User: The target is an NlpC/P60 domain-containing protein from an unclassified Corynebacterium.

Target sequence: MSGTSRLGGAVARSVPKGPSPRGGGAGMQPIQQTTPVPGATGGGAPTEAGKKAVAAALSQVGTPYVWGGTTPGVGFDCSGLTQWAWRQAGVELPRLAEHQSIGRQISASELAEGDLLVWDGHVAMYIGDGQIVEAGNPVSVSPLRVTNLGMPFQGYFRPTG

Starting minibinder: MSAREIAERVSRIIVEEYGSDAEVVIVRETEDEYWFMVFVPNPDNPDSTLPLAFVVYRDPDTGEYGVRSGYEGPPDPPPRFLRERIEELFRQ

Backbone model:
């Protein structure tokens, strides 16, 4: 039974260019079937660093939330978890969640393992298959979401570029 | 103002914003500081909560209250809109 991320391409790569091929001057716009479809899933290829960061973060599922926490097995806050996890992949992130919008900003369709979801006040890590890992209380896996307690969402970011 | 009174004011805002199932805990207090953890049920994962952390403090020089994130070397700050709402509770 194949898992099929090939069906996750609800976002078509349509670049409307409207050349009229036969001399009408103004081309007709293609029919845009852009039903706003929530739940675009990642189609990006994971990097080795991203995979390593994900493995590290997942090893901490069940660890309690601790204010200012940066210690595996003992406790993390949201940006402490992502900072620690990416450090295992050789990348040092800033300490605050709102500053972890570094590297390259990623579209939802390019989202890959290790990419960070950054809010004003929270951060989580994409782990593939429409899921994230985050330091909730406890550290846990949740469905991908872009909302968090009314915090503005800043986007998806790949620390390695 | 007593720790109880501060907790009541903060809890009112948290309940208004996130609902009555949110948990508000003072995890540390000093003479002029009250360290809050807030845990809001995660609607997408019943085995986890979504946390917030912040300090309500009294400025010893002015007597006015403010909200800040944690110590030197910051924990994650509260969302700006929430900080502003909490600070407003203590302005007159």
């Amino acid at each position: 039974m194949s898992g099929t991320s090939r069906l996750g391409g609800a976002v078509a790569r349509s670049v409307p260019k409207g050349p009229s091929p036969r001399g009408g001057g103004a081309g007709m716009q293609p029919i845009q079937q852009t039903t706003p479809v929530p739940g675009a899933t990642g189609g990006g290829a994971p990097t080795e660093a991203g995979k390593k960061a994900v493995a590290a973060a997942l090893s901490q599922v069940g660890t309690p939330y601790v204010w200012g926490g940066t210690t595996p097995g003992v406790g993390f806050d949201c940006s402490g978890l992502t900072q620690w996890a990416w450090r295992q992949a050789g990348v040092e992130l800033p300490r605050l969640a709102e500053h972890q919008s570094i590297g390259r900003q990623i579209s939802a369709s390019e989202l890959a393992e290790g990419d960070l979801l950054v809010w004003d006040g929270h951060v989580a890590m994409y782990i593939g298959d429409g899921q994230i890992v985050e330091a909730g209380n406890p550290v846990s896996v949740s469905p991908l979401r872009v909302t968090n307690l009314g915090m503005p969402f800043q986007g998806y970011f790949r620390p390695t570029g | 103002m007593s720790a109880r009174e501060i907790a009541e004011r903060v809890s009112r805002i948290i309940v208004e914003e996130y609902g009555s199932d949110a948990e508000v805990v003072i995890v540390r207090e000093t003479e002029d500081e009250y360290w809050f953890m807030v845990f809001v049920p995660n609607p997408d994962n019943p085995d986890s909560t979504l946390p917030l952390a912040f300090v309500v403090y009294r400025d010893p020089d002015t007597g006015e209250y403010g909200v800040r994130s944690g110590y030197e070397g910051p924990p994650d700050p509260p969302p700006r809109f929430l900080r502003e709402r909490i600070e407003e509770l203590f302005r007159q």

Expert: All structures and binding outcomes here come from computational prediction, and none is measured experimentally.

User: What happens with F to Y at binder position 39 and D to P at position 76?

Expert: Predicted affinity is essentially unchanged, so the start remains the working design. On strand 2, either ring meets target N137. Loop residue 76 gives up hydrogen bonds to target S79 and A97 but escapes the like charge of target D77, effects that may cancel.

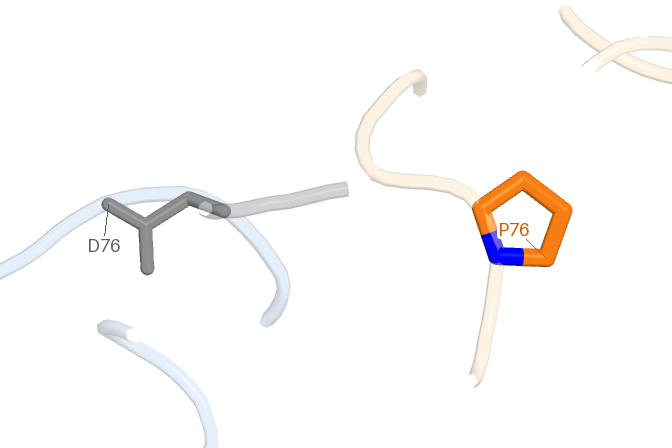
D to P at position 76, with no target residue near enough to draw; close-ups show old side chains gray, new ones orange and target residues blue. The close-ups each come from a single predicted structure, whose polar contacts are dashed; a bond that most other predictions lack is treated as absent in the text.

User: What about W to R at position 35 and P to V at position 51?

Expert: This is a predicted gain, and it becomes the working design. On strand 2, R35 lies against target W67, as tryptophan did. On strand 3, V51 keeps target Y65 and G136 and adds N137. Valine suits a strand better than proline, though either replacement could be responsible.

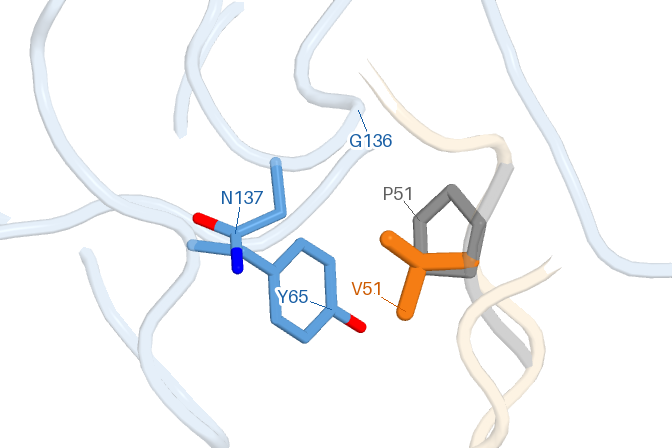
P to V at position 51, with target Y65, G136 and N137.

User: And R to F at position 28, E to L at 29 and R to E at 35?

Expert: Predicted affinity falls. On strand 1, F28 only grazes target S5, and position 29 still makes no lasting contact. E35 keeps target W67, but a carboxylate may suit that aromatic face less than arginine does.

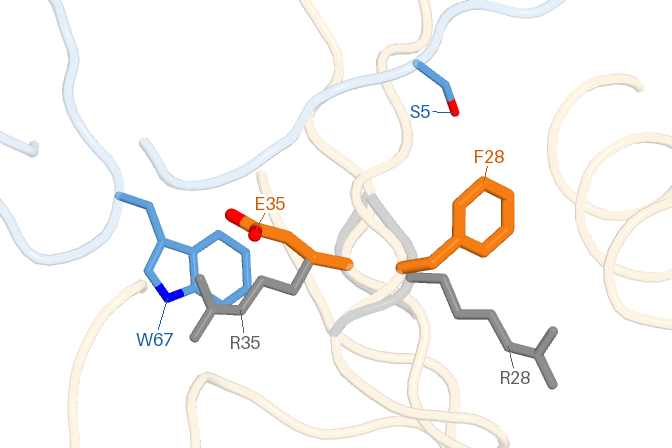
R to E at 35 and R to F at 28, with target S5 and W67.

User: What follows from Y to H at position 18, V to S at 24 and V to M at 51?

Expert: A large predicted loss. In helix 1, H18 still touches target L149 but lacks tyrosine's hydrogen bond to its backbone, perhaps being too short. M51 retains only target Y65, while position 24 stays off the interface.

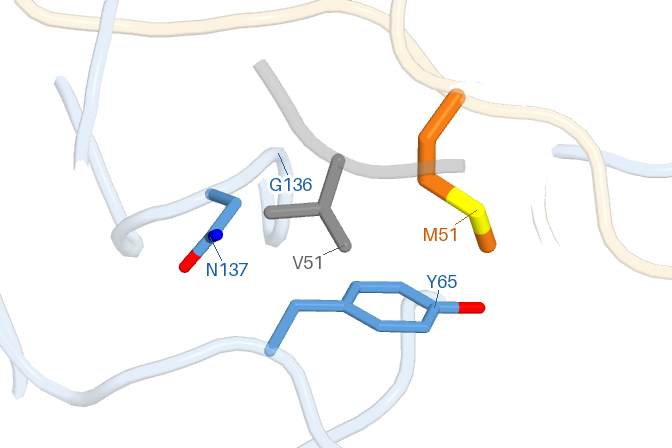
V to M at position 51, with target Y65, G136 and N137.

User: How about E to M at position 29, R to L at 35 and F to H at 81?

Expert: The predicted effect is negative. M29 and L35 both contact target W67, but binder M37 loses it and target Y65, so the newcomers may displace useful packing. In helix 2, H81 only brushes target G150, where phenylalanine rested.

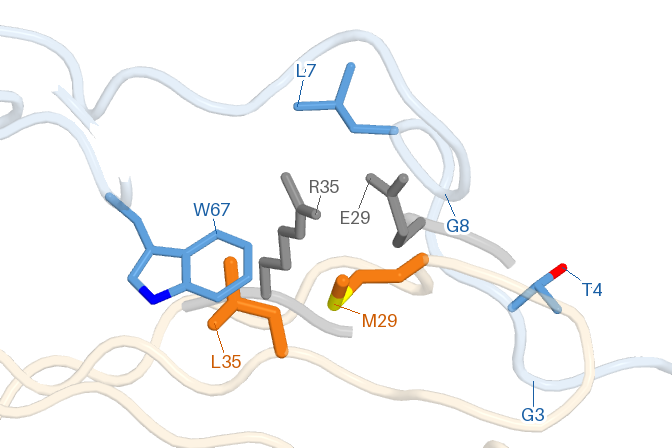
E to M at 29 and R to L at 35, with target W67 and nearby residues.

User: And R to Y at position 35, L to M at 50 and V to S at 51?

Expert: Predicted affinity drops. Y35 keeps target W67, and M50 adds target R145 to L149. However, the small, polar S51 loses target G136 and N137, and binder T49 loses its backbone pairing with N137, suggesting a less well seated strand 3.

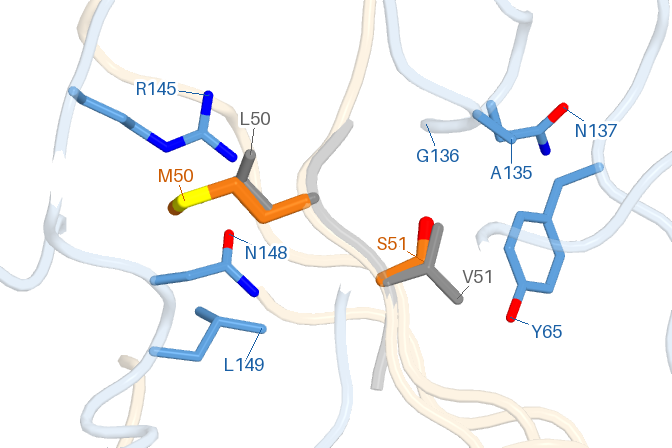
V to S at 51 and L to M at 50, with target Y65, N137, L149 and neighbors.

User: What do G to Y at loop position 70 and Y to K at 71 do?

Expert: The predicted effect is neutral. Y70 packs against target W67, which glycine hardly reached, and neither residue at 71 engages steadily. More aromatic contact does not appear sufficient here.

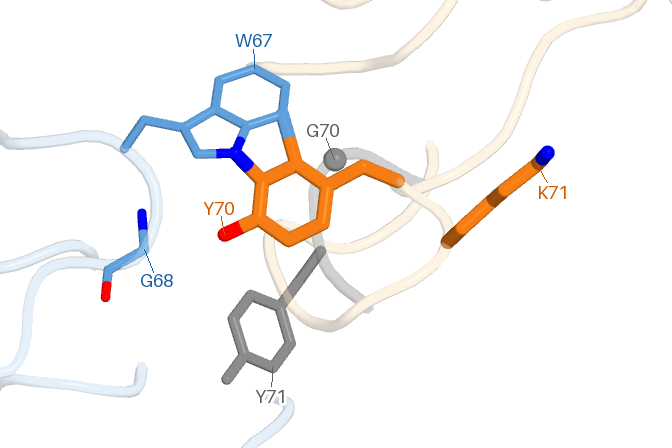
Y to K at 71 and G to Y at 70, with target W67 and G68.

User: What if R to Y at position 35 comes with F to L at 36?

Expert: Predicted affinity holds level. Y35 takes over arginine's contact with target W67, which position 36 skims before and after. Tyrosine seems tolerated, pointing to positions 50 and 51 for the earlier loss.

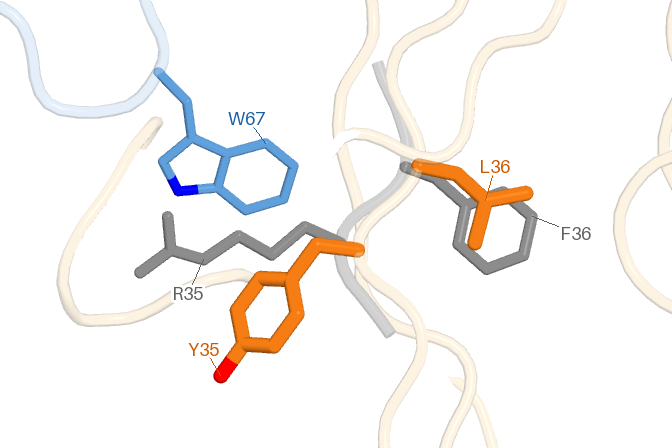
R to Y at 35 and F to L at 36, with target W67.

User: How do S to E at position 20, V to Q at 40 and F to L at 81 fare?

Expert: They give a predicted loss. Loop position 20 remains without a stable partner, and L81 leaves target G150. On strand 2, Q40 still meets target L149, but a polar amide plausibly suits leucine less than valine does.

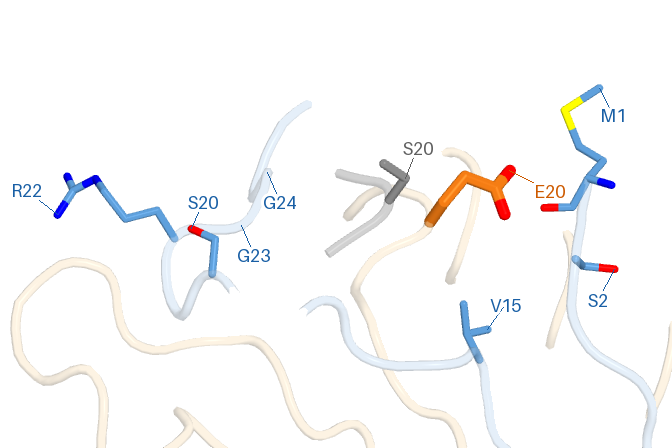
S to E at position 20, with target S20, R22 and neighbors.

User: And E to L at position 29 with P to V at 43?

Expert: No real change is predicted. Position 29 stays unengaged, and loop residue V43 just grazes target S20 and R22. The hydrogen bond to target S142 passes from binder N42 to N45, apparently an even trade.

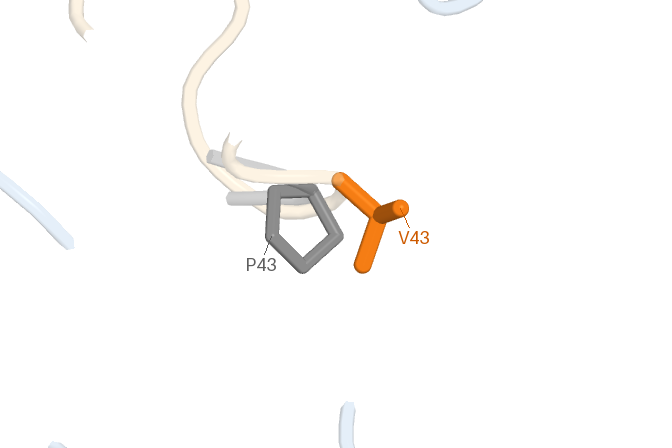
P to V at position 43, with no target residue close enough to draw.

User: What about G to R at position 70, P to G at 77 and F to S at 81?

Expert: Predicted affinity rises, making this the working design. R70 forms a salt bridge with target D77, hydrogen-bonds to Y65 and lies against W67, despite the like charge of target R95 nearby. Binder Y71 also gains a hydrogen bond to target D77. Loop residue G77 makes no lasting contact, and S81 gives up target G150. Charge pairing is the likeliest explanation, though it is not isolated.

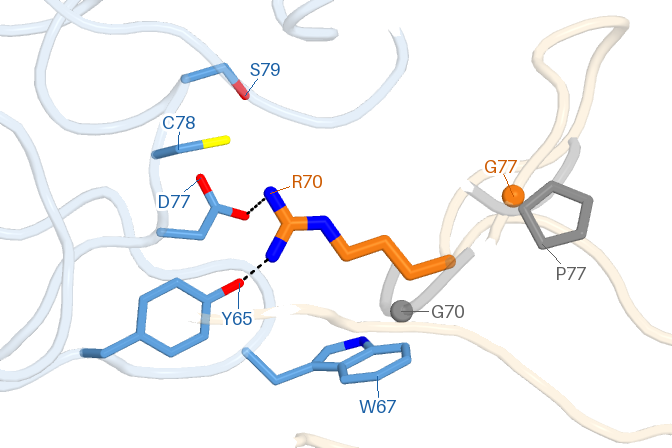
G to R at 70 and P to G at 77, with target Y65, W67 and D77.

User: Then D to N at position 21, F to M at 39 and R to H at 70?

Expert: The result is a predicted loss. H70 hydrogen-bonds to target W67 and D77, but this mostly neutral residue loses the salt bridge. M39 also surrenders most of the ring's packing on target Y65 and N137. Loop position 21 stays uninvolved.

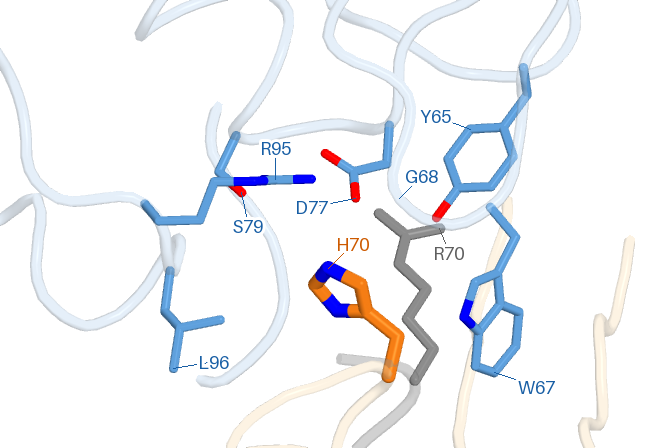
R to H at position 70, with target Y65, W67, D77 and R95.

User: And V to E at position 27 with P to E at 75?

Expert: Predicted affinity stays about the same. Position 27, on strand 1, has no steady partner either way. Loop residue E75 picks up target L96, which offers its charge no complement.

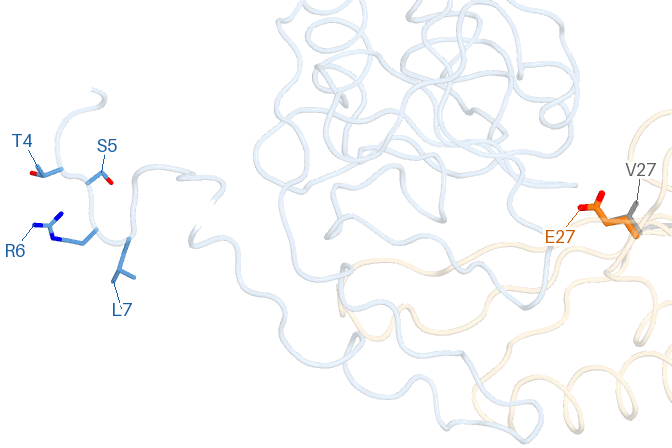
V to E at position 27, with target T4, S5, R6 and L7.

User: What comes of S to A at position 11, L to Q at 50 and R to N at 70?

Expert: The predicted effect is strongly negative. Short, uncharged N70 meets target G121 instead of Y65, W67 and D77. Q50 keeps target L149 and adds a hydrogen bond to N148, but binder Y18 loses its bond to L149. Position 11, in helix 1, stays out of contact. Losing two anchors probably outweighs the new bond.

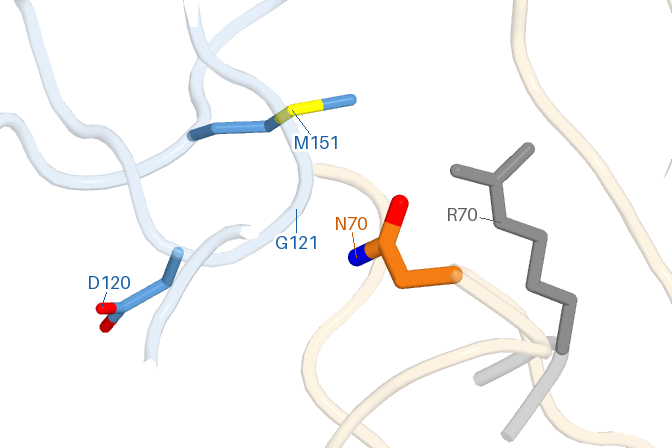
R to N at position 70, with target D120, G121 and M151.

User: How about Y to A at position 18, V to N at 24 and F to W at 39?

Expert: Predicted affinity falls sharply. A18 loses both the packing and the hydrogen bond at target L149, again suggesting that tyrosine's reach matters. The bulkier W39 keeps target N137 but loses Y65, and N24 drops a faint contact with target R13.

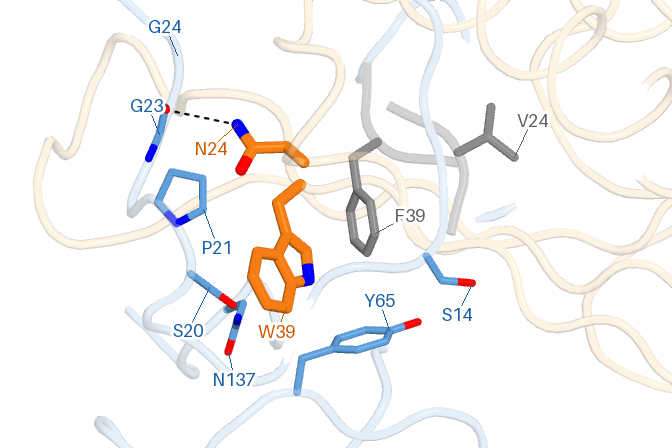
F to W at 39 and V to N at 24, with target Y65, N137 and neighbors.

User: And S to D at position 20, D to W at 21 and L to F at 52?

Expert: That brings a large predicted loss. Positions 20 and 21 still lack steady partners, while F52, on strand 3, adds target L149 to M151. These contacts do not explain the result.

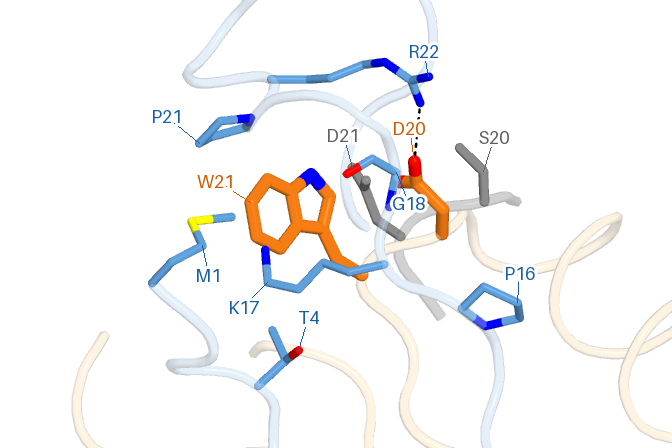
D to W at 21 and S to D at 20, with target P16, K17, R22 and neighbors.

User: What about T to D at position 49 and A to P at 53?

Expert: The predicted effect is negligible. On strand 3, D49 loses one hydrogen bond to target N137 but preserves the backbone pairing, and binder S48 gains a bond there, perhaps compensating. P53 contacts target W67 as alanine did.

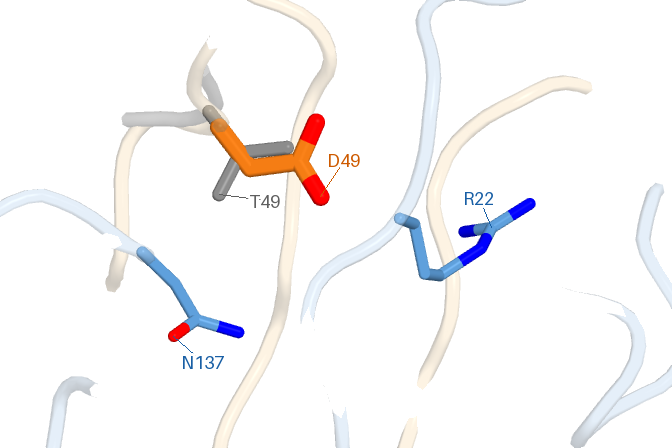
T to D at position 49, with target R22 and N137.

User: Which design is best overall, and what does this target want?

Expert: The best carries W to R at 35, P to V at 51, G to R at 70, P to G at 77 and F to S at 81. It has a predicted gain over the start and a confidently modelled interface.

Final sequence: MSAREIAERVSRIIVEEYGSDAEVVIVRETEDEYRFMVFVPNPDNPDSTLVLAFVVYRDPDTGEYGVRSRYEGPPDGPPRSLRERIEELFRQ

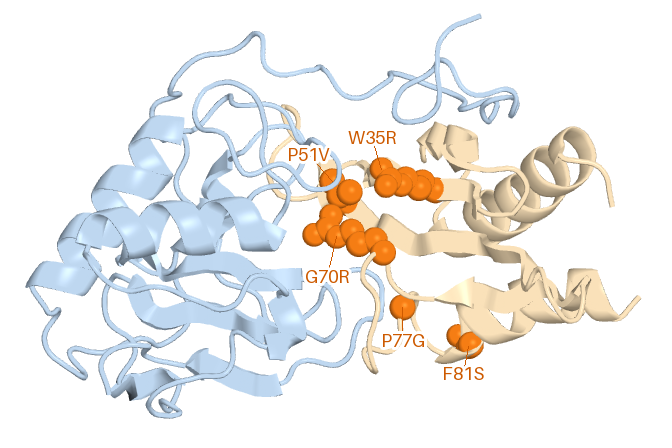
The final complex, target pale blue and binder pale orange, with side chains that differ from the start as orange spheres.

Since replacements come in groups, individual preferences are inferences. The predictions favor binder Y18 hydrogen-bonded to the backbone of target L149, with nonpolar V40 and L50 around that leucine. They favor M37, F39 and a compact V51 against target Y65, R or Y at 35 against target W67, and a long, positive R70 reaching target D77. Binder position 49 pairs its backbone with target N137, and the polar loop before it hydrogen-bonds around target S140 to S142.

Designs are predicted to bind less well when they shorten 18, remove the charge at 70, put polar residues at 40 or 50, or use M or S at 51. Binder F81 appears dispensable, and extra hydrophobic contact alone is no reliable route to a predicted gain.